# Substitutions in a nanobody against a bacterial PIN domain-containing protein

Target, a bacterial PIN domain-containing protein: MVILVDTNIIIDALANREPYADDAKRIMEKCAAREITGILAAHSIPNLFYILRKNFSQEERRFLLKNLCEIFQISDLNEKKIVAALENNAFSDFEDGLQEECAVESMADYIVIRNPADFKHSRVKVILPDELLRELEKN

Starting nanobody binder, numbered sequentially along the chain: QLQLVESGGGLVQAGGSMRLSCAASGSSSFGFSGWHRQAPGKQRELVAAIWIEFTYYDDSVKGRFTISRDNTKNTVYLQMNSLKVEDTAVYYCARFIAIDGELIDYWGQGTQVTVSS

Predicted complex (target, then binder):
Amino acid sequence: MVILVDTNIIIDALANREPYADDAKRIMEKCAAREITGILAAHSIPNLFYILRKNFSQEERRFLLKNLCEIFQISDLNEKKIVAALENNAFSDFEDGLQEECAVESMADYIVIRNPADFKHSRVKVILPDELLRELEKN
Amino acid sequence: QLQLVESGGGLVQAGGSMRLSCAASGSSSFGFSGWHRQAPGKQRELVAAIWIEFTYYDDSVKGRFTISRDNTKNTVYLQMNSLKVEDTAVYYCARFIAIDGELIDYWGQGTQVTVSS
Repeated sequence: MVILVDTNIIIDALANREPYADDAKRIMEKCAAREITGILAAHSIPNLFYILRKNFSQEERRFLLKNLCEIFQISDLNEKKIVAALENNAFSDFEDGLQEECAVESMADYIVIRNPADFKHSRVKVILPDELLRELEKN
Repeated sequence: QLQLVESGGGLVQAGGSMRLSCAASGSSSFGFSGWHRQAPGKQRELVAAIWIEFTYYDDSVKGRFTISRDNTKNTVYLQMNSLKVEDTAVYYCARFIAIDGELIDYWGQGTQVTVSS
């Protein structure tokens, strides 16, 4: 199983955001253990480095983000994906459109998100963290 | 509201060992957890951190200190071996928590570690 993981799922796990934190952490642990293949879009990395600046030193942020690159495969950004996302009017949020382009290229089975309405027109199936964990238990 | 309770500090002779504990109340599970220390006249520094399966250690403590966690007790430990006088500091545990859409770092009260020659 291949999943693309939304940036907010990483923040939920890191920040212990209730009620989402436990499911987010379990998904990250399964990716780290290679039970599932986890993908991050490359722009998630610099976004997290910026978002976390108020609460983490540069050294702490480098540690956390380097670990993410060991847990997840990083889907790169190139001109073709960027232009495709800029032309994709199905997404009101450009960065969500970029994540979908990465998910399509990676042939992801799911995009894992907290708010499926943001991905209403996604070409890749979207799934909530708790739903994904239940699907994995069936197997 | 999250509370971090540190314990295990005190006085120890150089070459000795000590284990610090940081128990969290009111939180469900672990995200990032870190141990920092502040020696007299110095800035607070990151000593060790744990997240998912990964650990970080400052170069000054590598091979001597071990960070670990017990998810069932919601507790993070710092095992300190081969202690040196320069390890004398106040040790703080820290966690990063989201509350009401804001990201807030929580710190314990600190526990004094004094290493005598």

All structures and binding effects here are model predictions, not experimental findings.

## Variant 1

Is binding lost with Y56S and D105G in the starting binder?

Prediction: Yes, binding declines. Binder Y56 hydrogen-bonds to target E59 and rests against F63, whereas binder D105 only grazes target N55. The variant cannot be placed reliably on the target. Losing the aromatic ring is a plausible cause, though neither substitution is tested alone. The starting design remains the current lead.

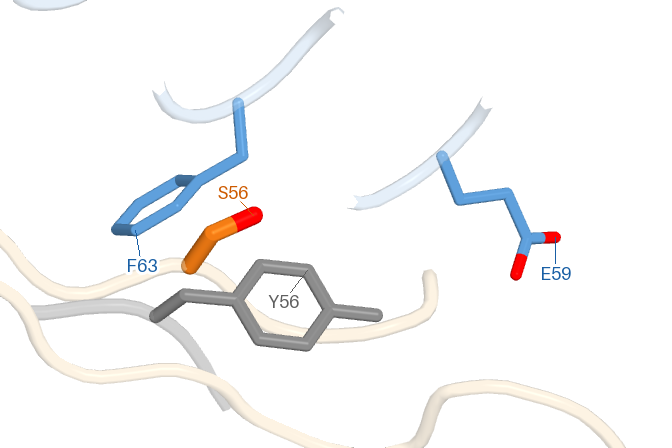
Y56S near target E59 and F63, with the old side chain gray, the new one orange and target residues blue. Dashes in these pictures mark polar contacts in a single prediction; only those that persist from model to model count as bonds in the text.

## Variant 2

Does the A98N, D105L variant weaken or strengthen association with the target?

Prediction: It strengthens it. Unlike the aspartate it replaces, binder L105 packs against target N55 and F56 and makes a backbone hydrogen bond to N55. Leucine probably suits the aromatic neighbor better than a charge does. Binder N98 still touches target R17, although the backbone bond to A15 is absent in this model. Both substitutions enter the current lead.

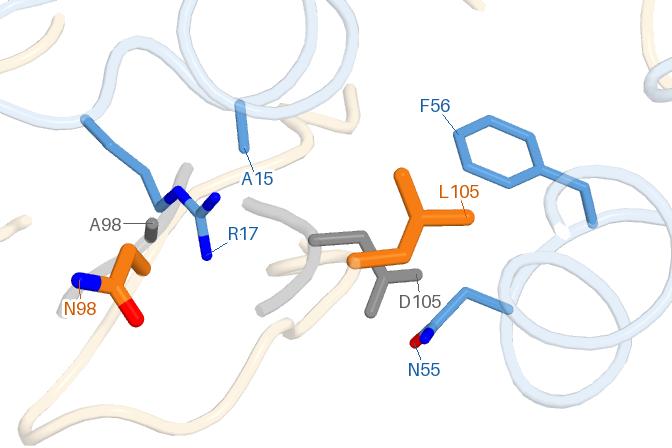
A98N and D105L with target A15, R17, N55 and F56.

## Variant 3

Are F30S and I104L a gain-of-affinity pair?

Prediction: No, they reduce affinity sharply. In the current lead, binder F30 hydrogen-bonds to target K25 through its backbone, and binder I104 hardly reaches target N55. The variant has no dependable binding geometry, and these modest contacts do not explain the loss.

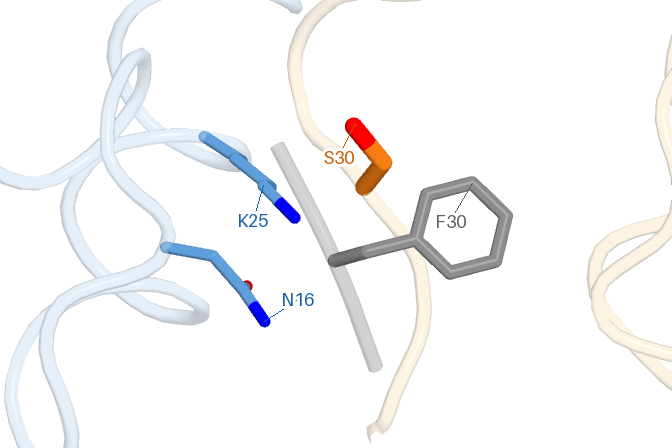
F30S with target N16 and K25.

## Variant 4

Is binding lost with I52L, E53R and L103D?

Prediction: No, it is gained. Binder D103 trades leucine's contact with target I11 for packing against A15 and a salt bridge to R17, keeping the backbone bond to N55. Binder L52 reaches target K25 as well as M28, and binder R53 settles against target A32, while binder F32 stops packing against target L14. The new charge pair is a plausible contributor, but the gain belongs to the set. All three are carried forward.

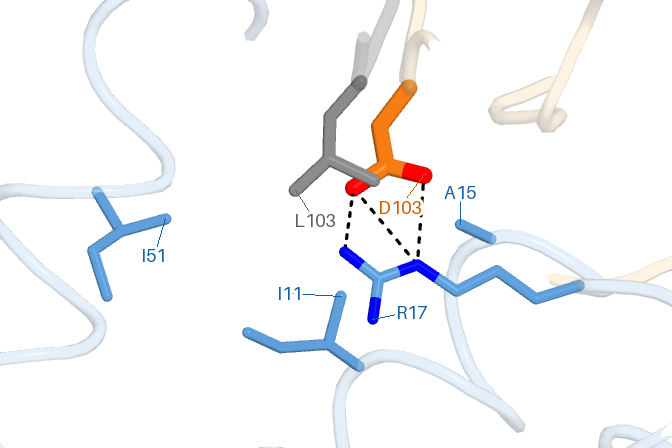
L103D with target I11, A15, R17 and I51.

## Variant 5

Does the S29R, F96Y, L105I variant weaken or strengthen association?

Prediction: It weakens it greatly. In the current lead, binder F96 nestles among target L14, A15, L52, N55 and F56, and binder L105 shares the last two. Binder S29 skims a polar patch that includes target K25. No reliable complex emerges, so the effects of the added charge, hydroxyl and altered branching cannot be separated.

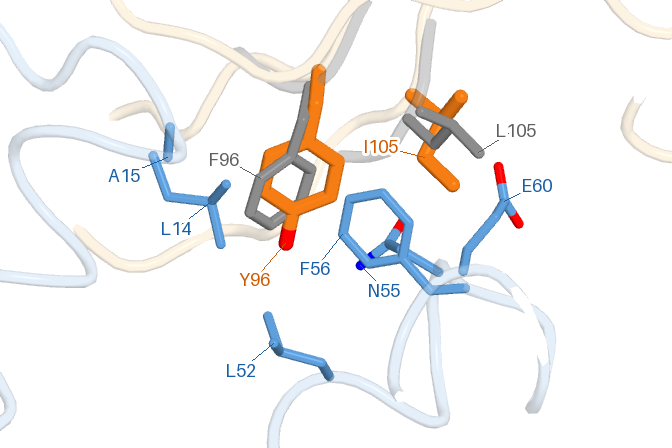
F96Y and L105I laid onto the earlier design's pose, with target L14, A15, L52, N55, F56 and E60.

## Variant 6

Are F96Y and I104A a gain-of-affinity pair?

Prediction: No, affinity is about unchanged. Binder Y96 keeps the same target neighbors as phenylalanine, and binder position 104 stays peripheral. Binder D103 loses its backbone bond to target N55. Tyrosine seems tolerable here, which suggests that it does not by itself explain variant 5. The current lead stays.

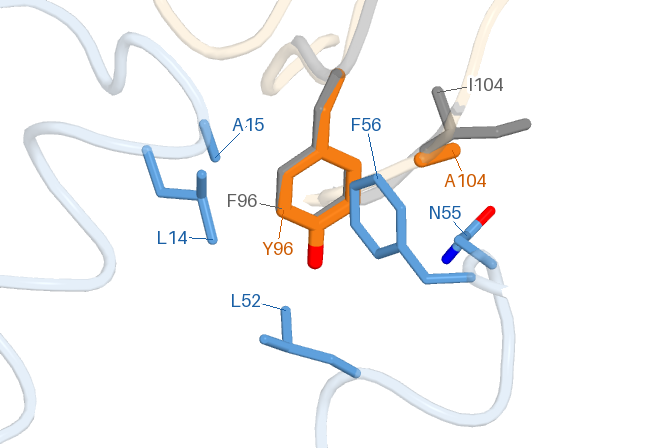
F96Y and I104A with target L14, A15, L52, N55 and F56.

## Variant 7

Is binding lost with F32W, R53F and T55M?

Prediction: Yes, binding declines steeply. Binder F32 lies against target F56, F63 and L64, with a backbone bond to L14. Binder R53 touches target A32, and binder T55 is marginal. The variant finds no trustworthy placement. Tryptophan may be too bulky at position 32, although the other substitutions could contribute.

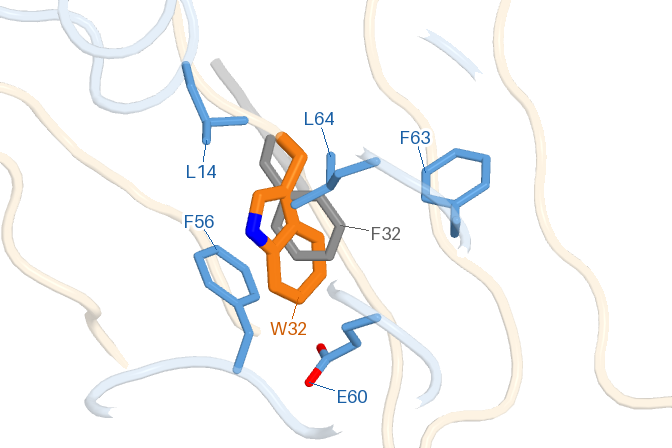
F32W laid onto the earlier design's pose, with target L14, F56, E60, F63 and L64.

## Variant 8

Does the N98D, D103K variant weaken or strengthen association?

Prediction: It weakens it. Binder D98 gains a salt bridge to target R17, but binder K103 gives up its links to target A15, R17 and N55, touching I11 instead. Binder F32 regains packing against target L14, while binder L105 loses its backbone bond to target N55. An acid at 98 apparently cannot compensate for reversing the charge at 103.

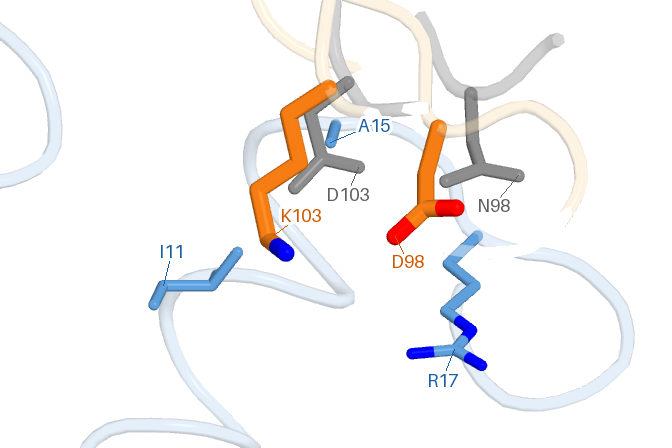
D103K and N98D with target I11, A15 and R17.

## Variant 9

Are T55M and F96M a gain-of-affinity pair?

Prediction: No, they reduce affinity greatly. Binder position 55 only brushes target F63 before and after. Binder M96 keeps most of phenylalanine's neighbors but loses target L52. A flexible methionine probably fills this largely hydrophobic site less well than a ring, though T55M cannot be excluded as a cause.

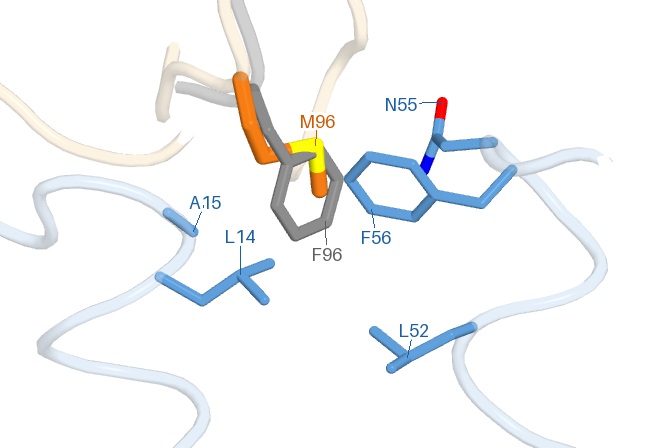
F96M with target L14, A15, L52, N55 and F56.

## Variant 10

Is binding lost with F30I, G31N and D103A?

Prediction: Yes, binding falls sharply. No convincing complex is modelled. Alanine cannot form binder D103's salt bridge to target R17, and replacing binder G31 may crowd CDR1 where it passes target A13, L14, N16 and K25.

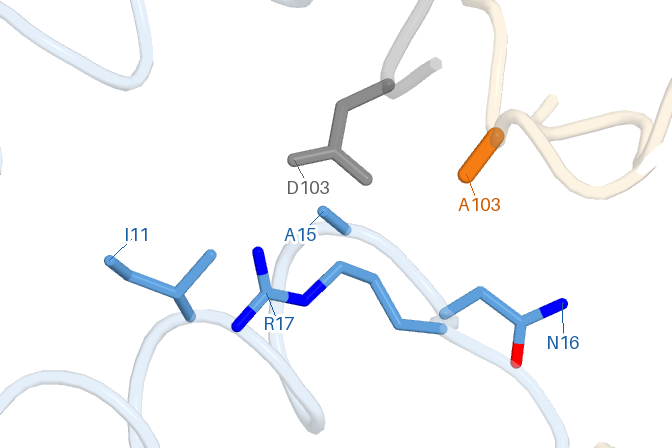
D103A with target I11, A15, N16 and R17.

## Variant 11

Does the F32M, F54M variant weaken or strengthen association?

Prediction: It weakens it severely. Both binder rings contact target F63 in the current lead, and binder F54 also covers target N67, E70 and I71. The variant's position is uncertain, perhaps because two flexible chains replace flat surfaces that brace the binder against the target helix.

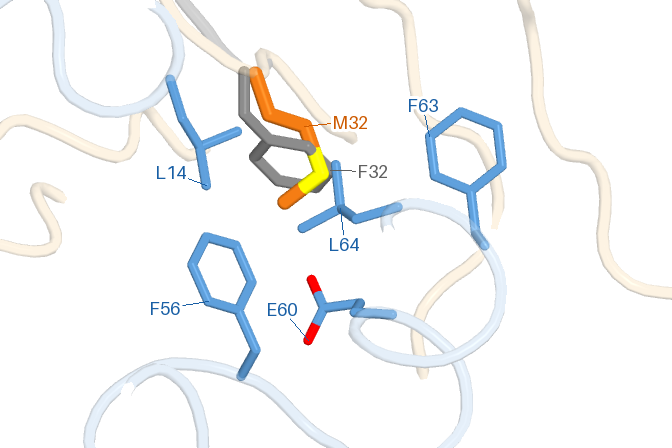
F32M laid onto the earlier design's pose, with target L14, F56, E60, F63 and L64.

## Variant 12

Are F32Y and R53F a gain-of-affinity pair?

Prediction: Yes, affinity improves. Binder Y32 loses target F63 but keeps L14, F56 and L64, and adds a hydrogen bond to E60. Tyrosine seems suited to a hydrophobic site with an acidic edge. Binder F53 extends its packing from target A32 to I71. Either could drive the gain, and both join the current lead. R53F alone is therefore unlikely to explain variant 7.

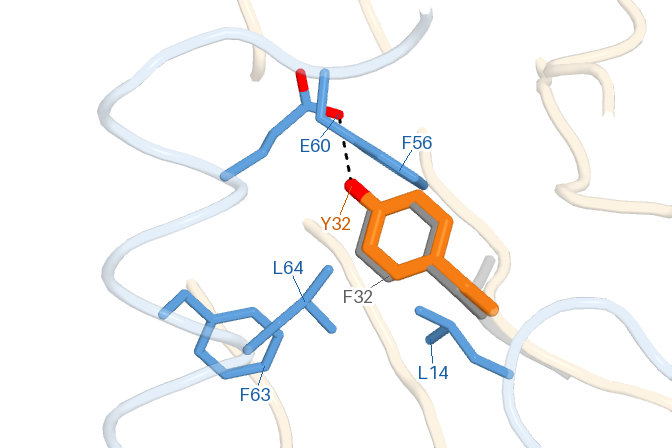
F32Y with target L14, F56, E60, F63 and L64.

## Variant 13

Is binding lost with L52S and N98S?

Prediction: Yes, binding declines. Binder L52 leans on target K25 and M28, whereas serine makes no lasting contact. Binder S98 preserves the backbone bond to target A15 and the packing against R17, so the shortened side chain at 52 is the likelier cause.

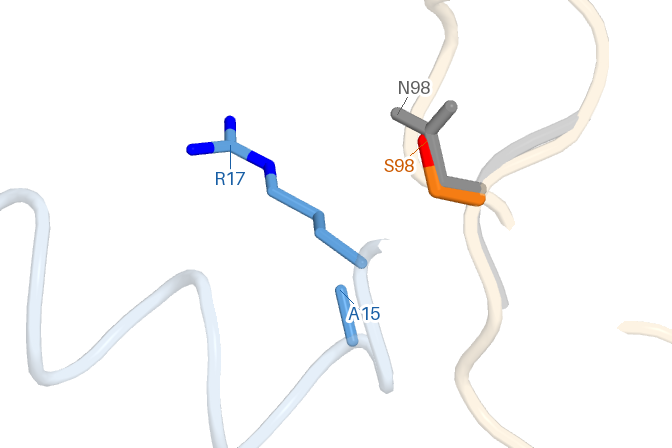
N98S with target A15 and R17.

## Variant 14

Does the L52N, F96Y variant weaken or strengthen association?

Prediction: It weakens it greatly. The variant has no well-defined placement. Since F96Y is tolerated in variant 6, suspicion falls on putting polar asparagine at binder position 52, beside target M28. Tyrosine could still behave differently in this combination.

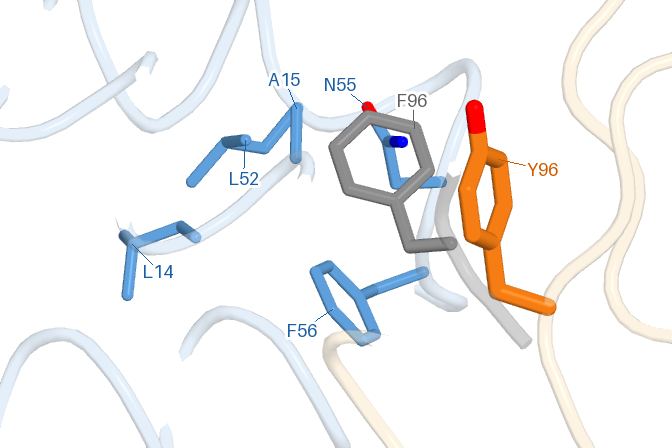
F96Y with target L14, A15, L52, N55 and F56.

## Variant 15

Are F30I and D103A a gain-of-affinity pair?

Prediction: No, they reduce affinity. Binder I30 keeps the backbone bond to target K25. Binder A103 keeps its own to target N55 but loses the A15 packing and R17 salt bridge, which probably explains the decline. The larger loss in variant 10 hints at an added cost from G31N, though the lead differs.

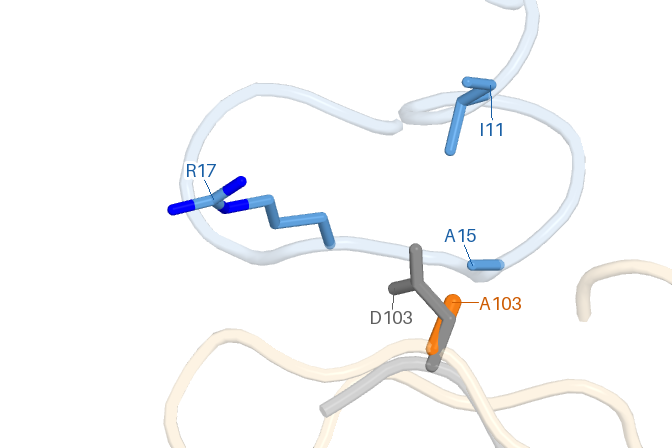
D103A with target I11, A15 and R17.

## Variant 16

Is binding lost with F30S and N98Y?

Prediction: No, it is roughly preserved. Binder S30 adds a side-chain hydrogen bond to target K25 alongside the backbone one, and binder Y98 retains the contacts with target A15 and R17. Both positions seem to work largely through their backbones, so F30S alone is a poor explanation for variant 3. The current lead stays.

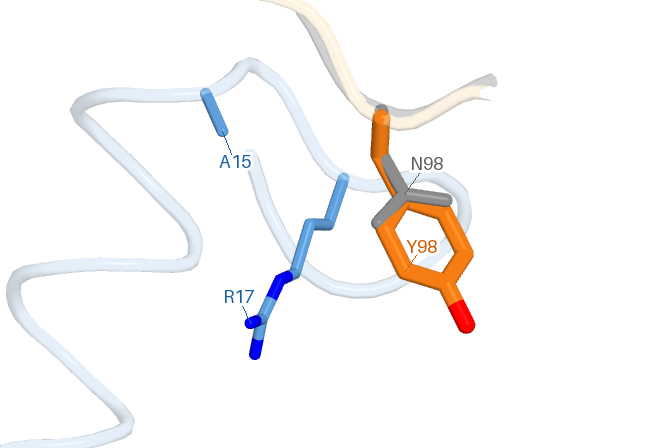
N98Y with target A15 and R17.

## Variant 17

Does the Y32F, D103Q variant weaken or strengthen association?

Prediction: It weakens it sharply. The binder loses the hydroxyl that bonds to target E60 and the charge that pairs with target R17, and it can no longer be placed with confidence. Earlier leads accommodate F32, which points to D103Q or the combined loss.

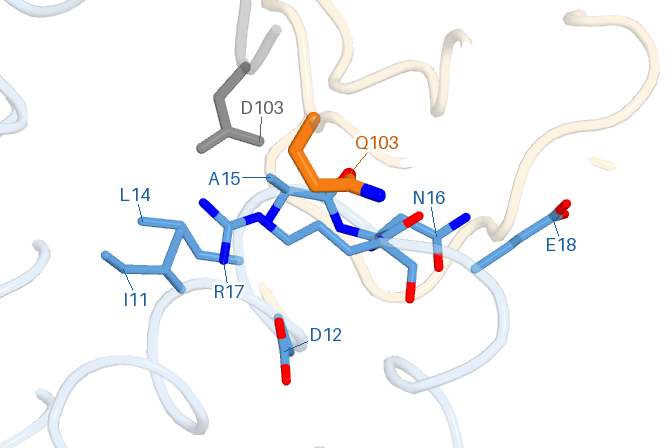
D103Q laid onto the earlier design's pose, with target I11, D12, L14, A15, N16, R17 and E18.

## Variant 18

Are G31S and F54H a gain-of-affinity pair?

Prediction: No, they reduce affinity. Binder H54 hydrogen-bonds to target E70 while still touching F63, N67 and I71. Binder S31 and A49 gain packing against target L14 and F63, respectively. However, binder Y32 loses its backbone bond to target L14, and binder L52 loses target K25. The added contacts may come at the expense of how the loops sit.

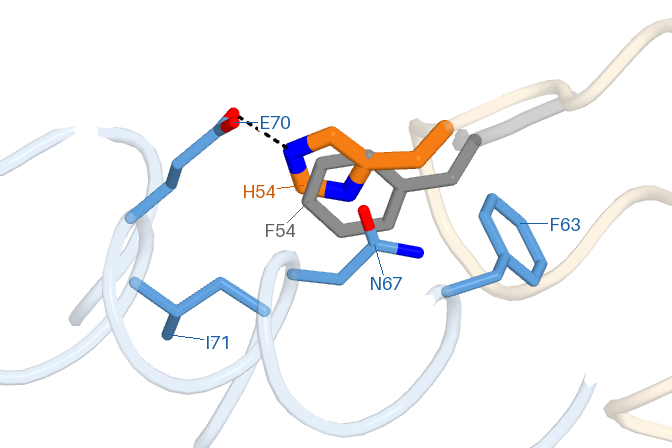
F54H with target F63, N67, E70 and I71.

## What this target wants from a binder

The best design is variant 12, predicted to bind far better than the start through a confidently modelled interface. Relative to the start, it carries F32Y, I52L, E53F, A98N, L103D and D105L.

Its sequence: QLQLVESGGGLVQAGGSMRLSCAASGSSSFGYSGWHRQAPGKQRELVAAIWLFFTYYDDSVKGRFTISRDNTKNTVYLQMNSLKVEDTAVYYCARFINIDGEDILYWGQGTQVTVSS

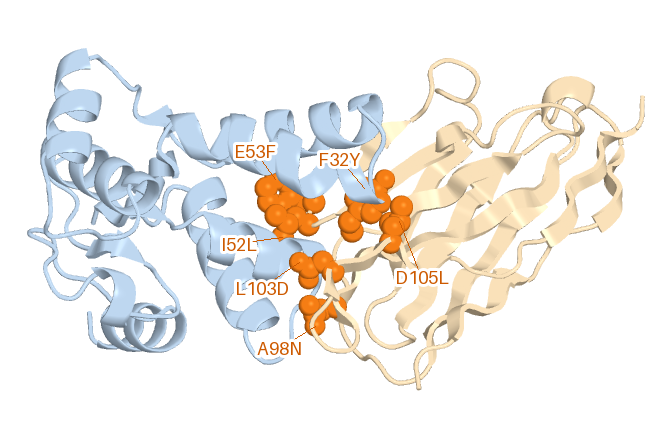
The whole final complex, with the target pale blue, the binder pale orange and side chains that differ from the start as orange spheres.

The predictions favor aromatic binder residues against the target's helices. Binder Y32 combines packing with a bond to target E60, binder F96 reaches target L14, L52 and F56, and binder F54 and Y56 meet target F63. Binder W51, never varied, spans target L14, M28 and the helix around L64.

Around this core, the models favor hydrophobic side chains at binder positions 52, 53 and 105, and aspartate at 103 facing target R17. Binder positions 30 and 98 appear more permissive, probably because they bond through the backbone.

The predictions argue against replacing the core rings with methionine or serine, putting a small polar residue at binder 52, or neutralizing or reversing the charge at 103. Tryptophan at 32 and replacements for G31 also look risky. Because every variant combines substitutions, each of these preferences remains an inference.